The target was a DUF3181 family protein from Anthocerotibacteraceae.

Target sequence: MNLRTRVETLAAALGQDVYLEIARWRLYLADAHLDVPLATQISLLMDDGLVSDAQIDAVLEHILVTLGDGNHQVPLAHFLPTNARRRLNQIVDEALVNHR

Starting binder sequence: SLEKIYEKIEQYLEFLETFFDYLDEENLDEETKELKKEAEKLKKEFEENKEEDEEKLKKILEKLENILDKLAEKFFKSFQKNGFKLIKID

Folding the sequences together gives this model.
């Protein structure tokens, strides 16, 4: 599977099932336009042959949600509830199986 | 129900405290500072009304929802109209 196809497949899965929790709202990564950025960074980890929880944590801390006033950026990790993180881990694990 | 209202108030107050802690204090505008003060006042009002006065709790919840809506408009503009949907996972 080439890199472009892997990113697209991963982004589709992440975008559909992983969500941000913003108070009384859930916002799926596809609707937040974070599906492709996240899939790209995780796909780069897969090329290095290791995808650990610590590496995923680092990716989630480095992808920034830019808030509408322009001067506030919050790591994606801060909006990701436990259930969504569990789903993220499952999707990555499934992608790793298919990569091999 | 009264229990559901109480739970939502607790959830919204917890979110607001965490959210304001993430914001860069140096770059808070006056509107955001006013919303933060209002949330702090509502937290005190909620704690002082541990009685199960449903009308008072409904007013607190309504004010918190208004604060949350203003914050969403201010900080999550791109998600405001069609991106803010409550979707259950379970």
């Amino acid at each position: 599977m080439n890199l472009r196809t892997r990113v697209e497949t991963l982004a589709a899965a992440l975008g559909q099932d992983v969500y941000l929790e913003i108070a009384r709202w859930r916002l799926y990564l596809a609707d937040a336009h974070l599906d492709v950025p996240l899939a790209t960074q995780i796909s780069l980890l897969m090329d290095d042959g290791l995808v650990s929880d610590a590496q995923i944590d680092a990716v989630l801390e480095h992808i920034l949600v830019t808030l509408g006033d322009g001067n506030h950026q919050v790591p994606l990790a801060h909006f990701l509830p436990t259930n969504a993180r569990r789903r993220l881990n499952q999707i990555v694990d499934e992608a790793l199986v298919n990569h091999r | 129900s009264l229990e559901k209202i109480y739970e939502k108030i607790e959830q919204y107050l917890e979110f607001l405290e965490t959210f304001f802690d993430y914001l860069d204090e140096e770059n808070l505008d006056e509107e955001t500072k006013e919303l933060k003060k209002e949330a702090e006042k509502l937290k005190k009002e909620f704690e002082e009304n541990k009685e199960e006065d449903e009308e008072k709790l409904k007013k607190i919840l309504e004010k918190l929802e208004n604060i949350l809506d203003k914050l969403a408009e201010k900080f999550f503009k791109s998600f405001q109209k069609n991106g803010f949907k409550l979707i259950k996972i379970d």

All structures and effects on binding described here came from computation, not experiment.

The first variant combined two loop edits in the binder, N27D and I87K. Asn27 had grazed the target's Asn71 and His72, and Ile87 had rested against its Tyr28. Predicted affinity fell, and the starting design remained the baseline. The variant could not be placed reliably on the target, so no contacts showed which new charge was responsible.

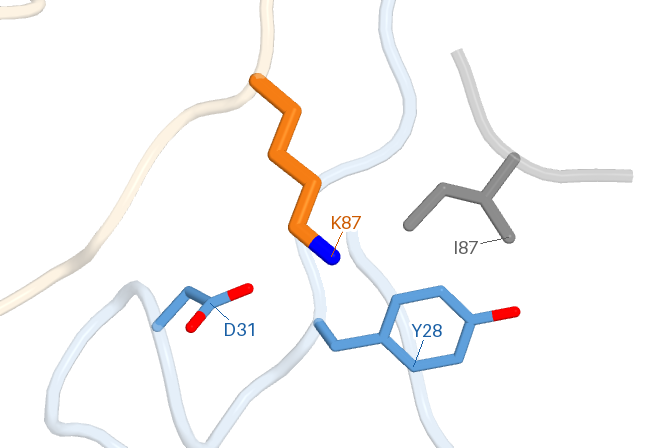
I87K laid onto the earlier pose near target Tyr28 and Asp31, with the old side chain gray, the new one orange and target residues blue. The close-ups each come from a single predicted structure, whose polar contacts are dashed; the text follows the consensus of the predictions, so the two can differ.

E65L replaced a glutamate in the binder's helix 3 that had formed a salt bridge with target Arg24. The edit was predicted to be beneficial and entered the baseline. Leucine still lay against Arg24, and binder Leu68 and Ala72 gained contact with target Ile22. Closer nonpolar packing along the helix probably outweighed the lost charge pair.

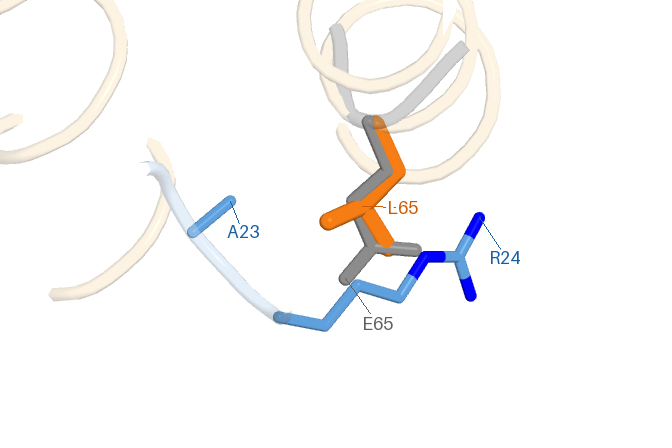
E65L beside target Ala23 and Arg24, with the old binder laid onto the new pose.

L23E and I87K altered two binder loops. Leu23 had touched target His72, while Ile87 had met target Tyr28 and shared a backbone hydrogen bond with target Arg26. The result was a large predicted loss, and the pair was dropped. No dependable binding arrangement emerged. Charging two nonpolar contact residues may have been costly, but their effects could not be separated.

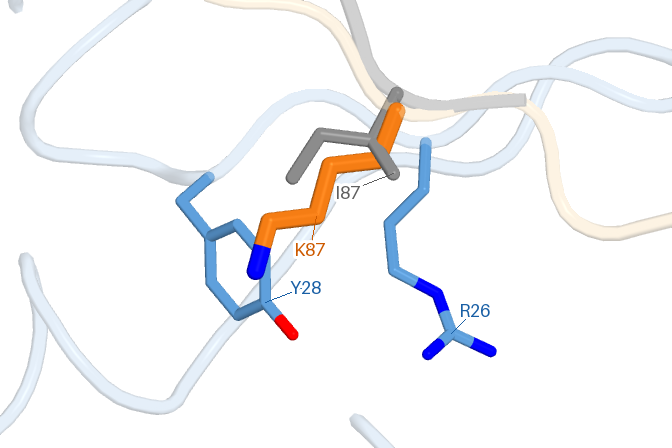
I87K with target Arg26 and Tyr28.

Y22S removed a ring from binder helix 1 that had lain against target Val74, Pro75 and His78. This variant was expected to be a weaker binder, so tyrosine stayed. Serine kept the Val74 contact and hydrogen-bonded to His78, but the binder moved, and its Phe15 and Phe19 lost their packing against that histidine. The ring probably helped seat the whole helix.

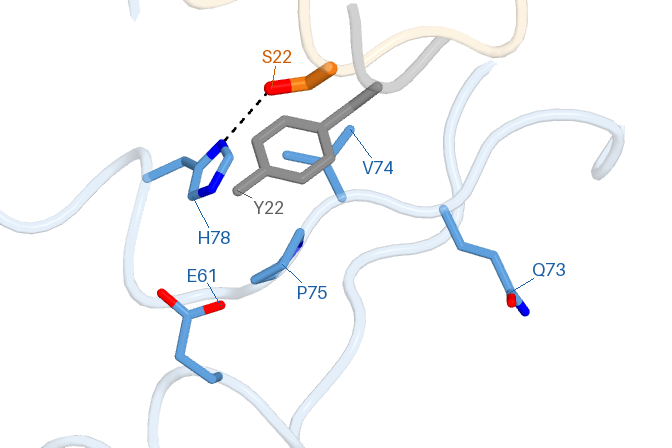
Y22S among target Glu61, Gln73, Val74, Pro75 and His78.

F15L in helix 1 came with the loop edit I89D. Binder Phe15 had contacted target Ile22, His78 and Phe79, and binder Ile89 had lain along target Arg24 and Arg26. Predicted affinity fell sharply, and neither edit was kept. The modelled complex was too uncertain to interpret, although losing either the aromatic ring or the nonpolar loop contact could have contributed.

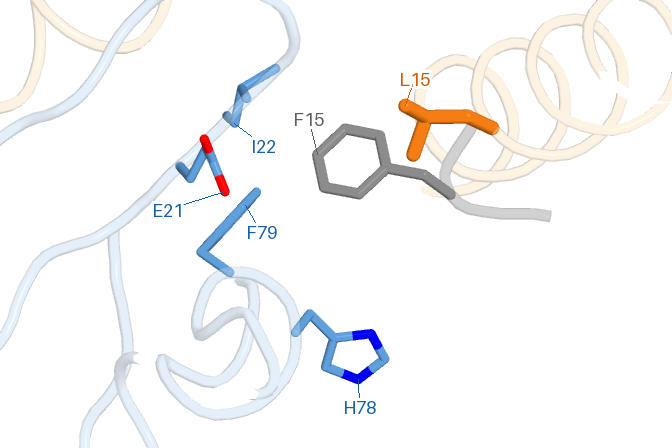
F15L with target Glu21, Ile22, His78 and Phe79.

N27D was then made alone, changing a binder loop residue that touched target Asn71 in the baseline. It was predicted to impair binding and was discarded. Aspartate only brushed target His72, and binder Asp24 lost its backbone hydrogen bond to that residue. Another negative charge may have unsettled this already acidic loop.

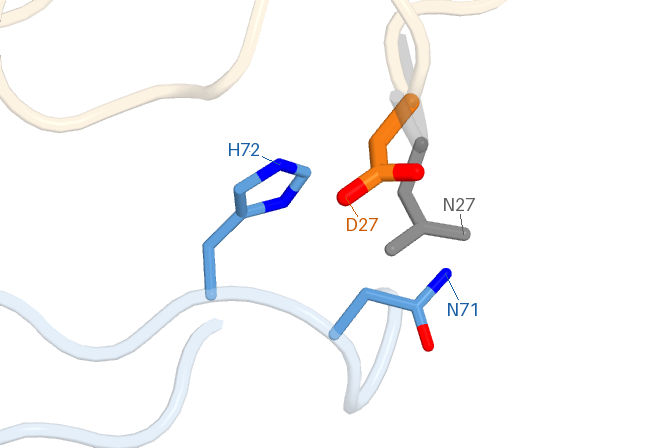
N27D near target Asn71 and His72.

F75V shortened a side chain in binder helix 3 that had met target Leu67, Gly68 and His72. It brought a large predicted gain and was carried forward. Valine kept Leu67 and reached target Ile22 and Phe79, while binder Phe76 traded target Phe79 for Trp25. The compact, branched side chain apparently fitted a hydrophobic patch that the ring at this position had not entered.

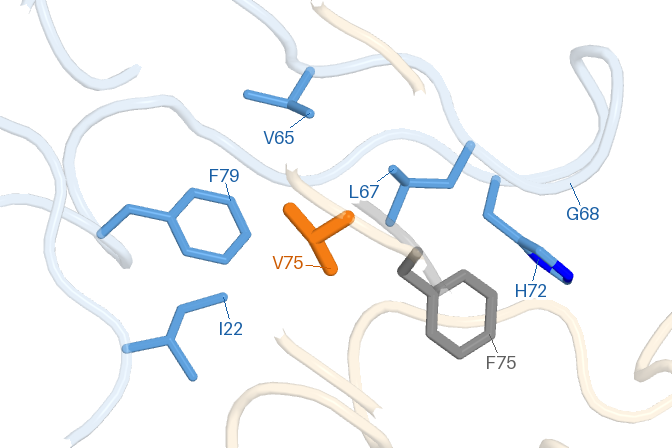
F75V among target Ile22, Val65, Leu67, Gly68, His72 and Phe79.

N27K was paired with F79I. Binder Asn27 had touched target Asn71 and made a backbone hydrogen bond to His72, while binder Phe79, in helix 3, had contacted target Leu20, Leu27, Ala32, Leu34 and Val65. Predicted affinity rose, and both edits joined the baseline. Lys27 retained Asn71, and Ile79 retained Ala32 and Val65. The binder repositioned, its Ser78 hydrogen-bonding to target Gly68 and its Lys81 forming a salt bridge with target Asp69, while its Ile87 left target Arg26 and Tyr28. The new seating may explain the gain, but neither edit could be credited alone.

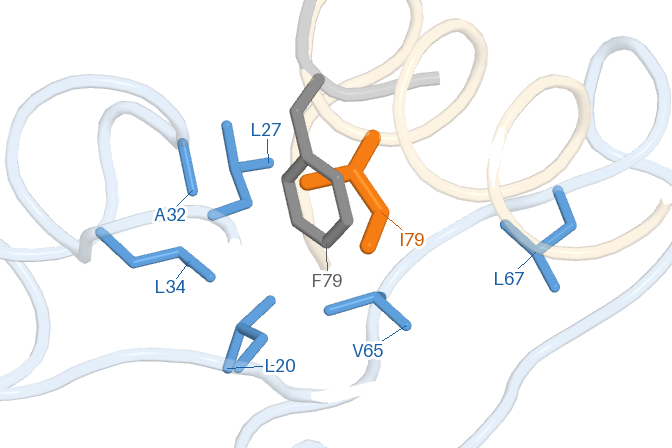
F79I among target Leu20, Leu27, Ala32, Leu34, Val65 and Leu67.

S78G removed the helix 3 side chain that touched target Leu67 and hydrogen-bonded to the Gly68 backbone. The edit was predicted to be deleterious, and serine was retained. Glycine made only glancing contact with target Thr66 through Gly68, and binder Phe76 lost part of its packing. The missing hydroxyl and glycine's poor helix propensity were both plausible causes.

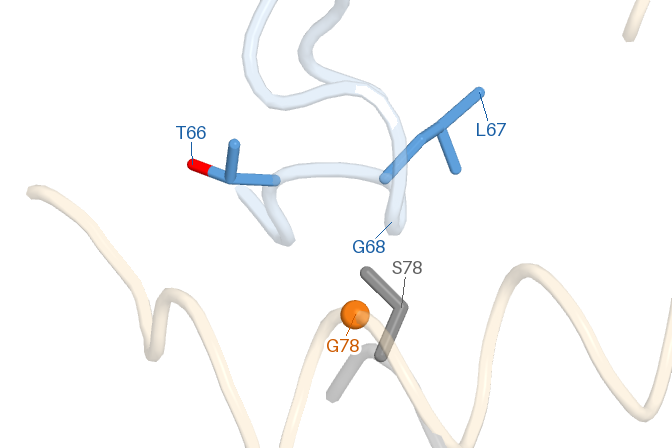
S78G beside target Thr66, Leu67 and Gly68.

T18V exchanged a hydroxyl for a methyl in binder helix 1, where threonine had leaned against target His78. The variant was expected to be a much weaker binder and was set aside. It had no trustworthy placement on the target. The hydroxyl may have mattered, but the baseline contacts did not explain so large an effect.

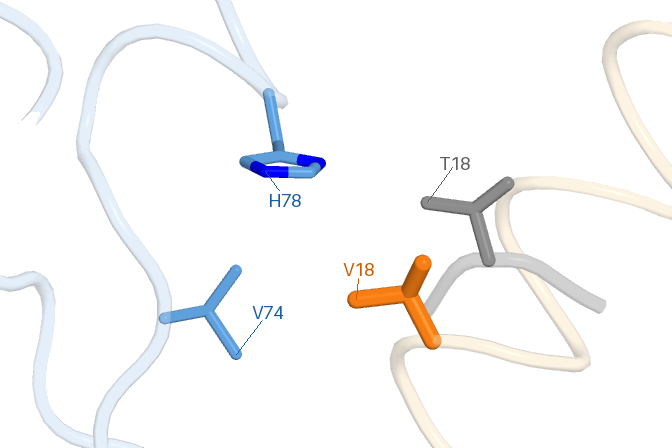
T18V near target Val74 and His78.

L23V and S78F changed the binder's loop contact with target His72 and its helix 3 contacts with target Leu67 and Gly68. Predicted affinity fell steeply, leaving the baseline in place. Val23 still reached His72, but Phe78 merely skimmed target Thr66. The binder shifted, and its Gln80 and Lys81 lost their polar links to target Asp31 and Asp69. The ring may have been too bulky for the serine's site, though its effect was not isolated.

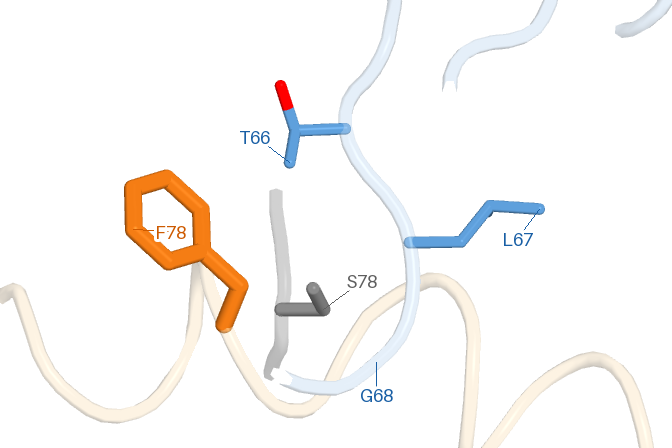
S78F beside target Thr66, Leu67 and Gly68.

L23F and L65Q replaced the binder leucines touching target His72 and Arg24, respectively. Together they were predicted to impair binding severely and were not adopted. Phe23 spread across target Leu67, His72 and Val74, whereas Gln65 scarcely reached Arg24. Binder Lys27 and Lys81 lost target Asn71 and Asp69. Crowding at the loop, reduced packing at position 65, or both could have been responsible.

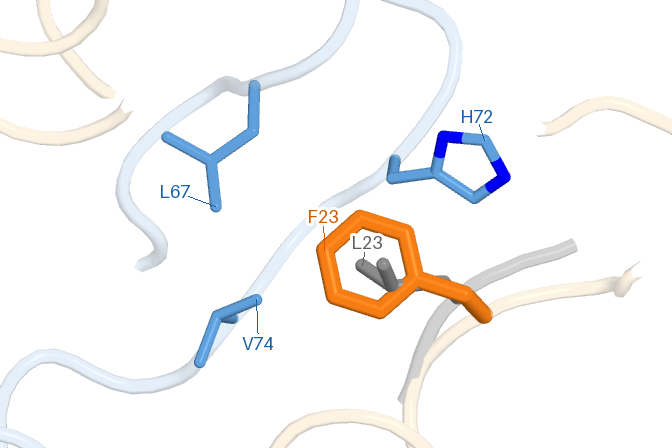
L23F with target Leu67, His72 and Val74.

F15Y and F84N made two binder positions more polar. Phe15 had sat against target Ile22, His78 and Phe79, and Phe84, in the binder's strand, against target Leu34, Pro37 and Ile63. A large predicted loss followed, so both phenylalanines stayed. No reliable complex was obtained. Both sites were largely hydrophobic, and burying a polar group at either could have been unfavorable.

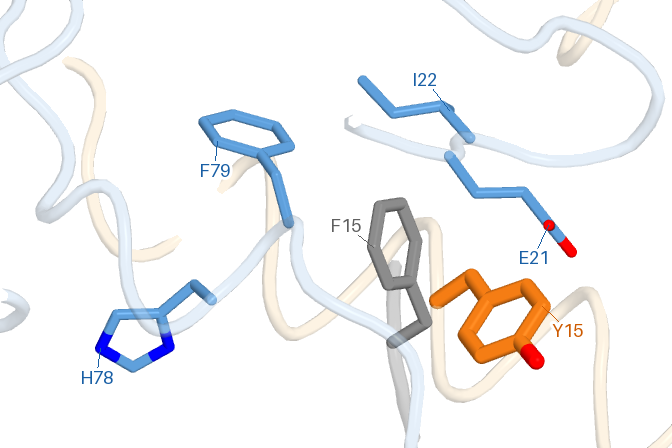
F15Y with target Glu21, Ile22, His78 and Phe79.

V75F and I79L lay a turn apart in binder helix 3. Val75 had contacted target Ile22, Leu67 and Phe79, and Ile79 had contacted target Ala32 and Val65. The pair was predicted to be strongly deleterious and was dropped. In a shifted complex, Phe75 returned to target Leu67, Gly68 and His72, and Leu79 met target Leu27. The earlier F75V result suggested that the restored ring was costly, while leucine's share remained unknown.

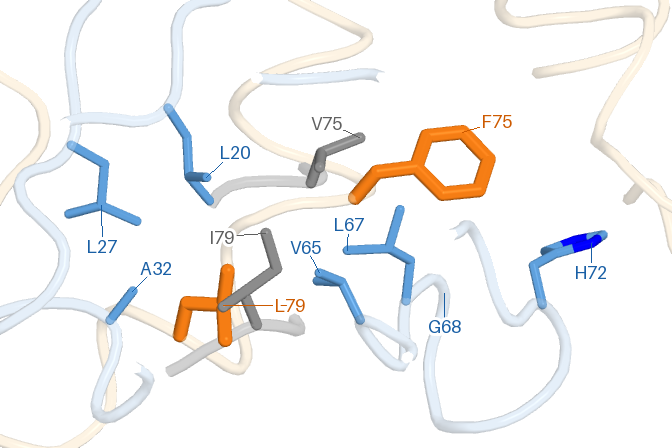
I79L and V75F among target Leu20, Leu27, Ala32, Val65, Leu67, Gly68 and His72.

N82R put a long, charged side chain at the end of binder helix 3, where asparagine had touched target Thr66. It was predicted to be roughly neutral, and the baseline was unchanged. Arginine found no lasting partner and binder Lys81 lost its salt bridge, but binder Ile79 gained target Leu27. The gains and losses may have offset each other.

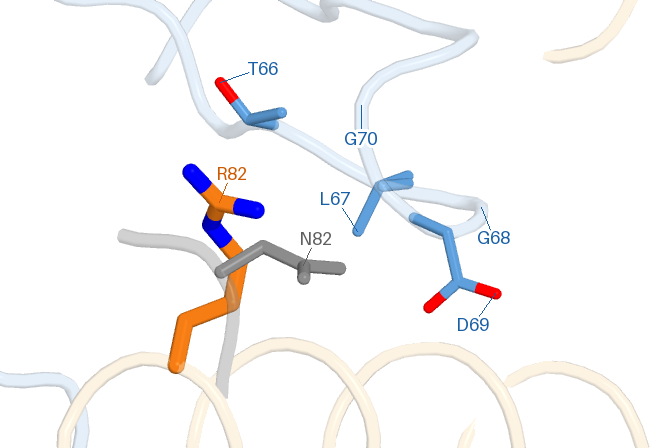
N82R near target Thr66, Leu67, Gly68, Asp69 and Gly70.

F84W enlarged the ring on the binder's strand that lay against target Leu34, Pro37 and Ile63. Predicted affinity stayed about level, and phenylalanine was kept. Tryptophan held the same partners, while binder Lys85 and Leu86 added contacts with target Leu64 and His62. The patch seemed to accept either aromatic residue without rewarding extra size.

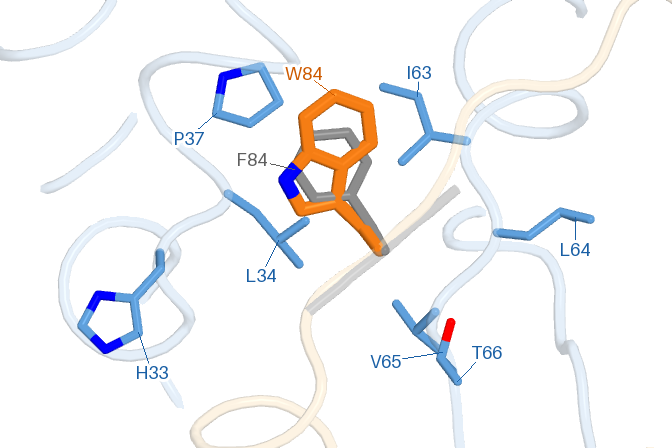
F84W with target residues including Leu34, Pro37 and Ile63.

L28R and L65F changed a binder loop leucine that had grazed target His72 and the helix 3 leucine resting on target Arg24. This variant was expected to be a far weaker binder and was not retained. Arg28 made no consistent contact, and Phe65 touched target Ala23 and Arg24. The binder moved, with its Tyr12, Phe15 and Thr18 each losing a contact. Either edit could have displaced helix 1.

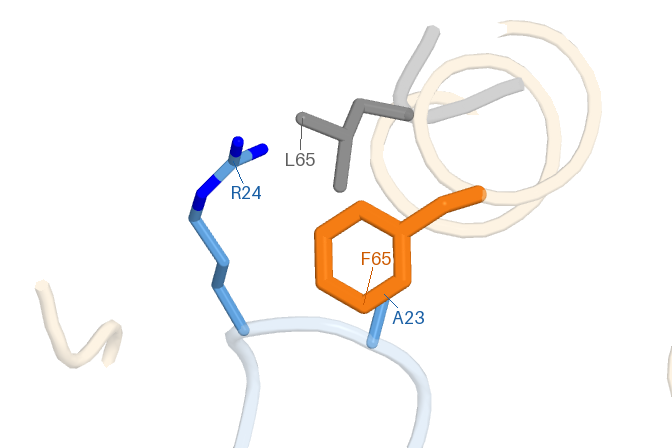
L65F beside target Ala23 and Arg24.

The best design overall carried N27K, E65L, F75V and F79I. It was expected to be a much stronger binder than the starting design, and its interface was modelled with confidence.

Final sequence: SLEKIYEKIEQYLEFLETFFDYLDEEKLDEETKELKKEAEKLKKEFEENKEEDEEKLKKILEKLLNILDKLAEKVFKSIQKNGFKLIKID

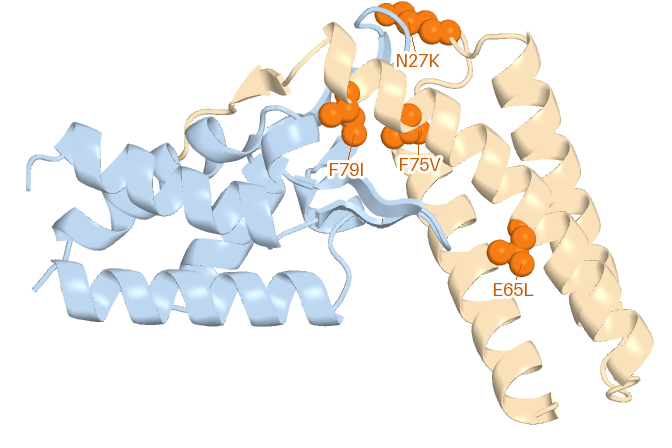
The whole final complex, with the target pale blue, the binder pale orange and side chains that differ from the start as orange spheres.

The predictions favored a mostly hydrophobic binder face fitted around target Ile22, Leu67 and Phe79. On binder helix 3, the clearest preferences were compact valine over phenylalanine at 75 and leucine over glutamate at 65, with Phe76 covering the target stretch from Leu20 to Leu27. Binder Ile79 was favored together with Lys27. Serine suited position 78, where it could hydrogen-bond to the target backbone. On binder helix 1, aromatic Phe15, Phe19 and Tyr22, along with Thr18, surrounded target His78. Binder Leu23 covered target His72, and position 84 accepted phenylalanine or tryptophan against target Leu34, Pro37 and Ile63.

Single edits to the binder argued against valine at 18, serine at 22, aspartate at 27 and glycine at 78. Paired edits suggested, less directly, avoiding polar or charged replacements for its nonpolar contacts at 15, 23, 84, 87 and 89, and bulky rings at 23, 65 and 78. Overall, the predictions favored side chains that let both helices settle against the target, even when a larger residue could reach more of it.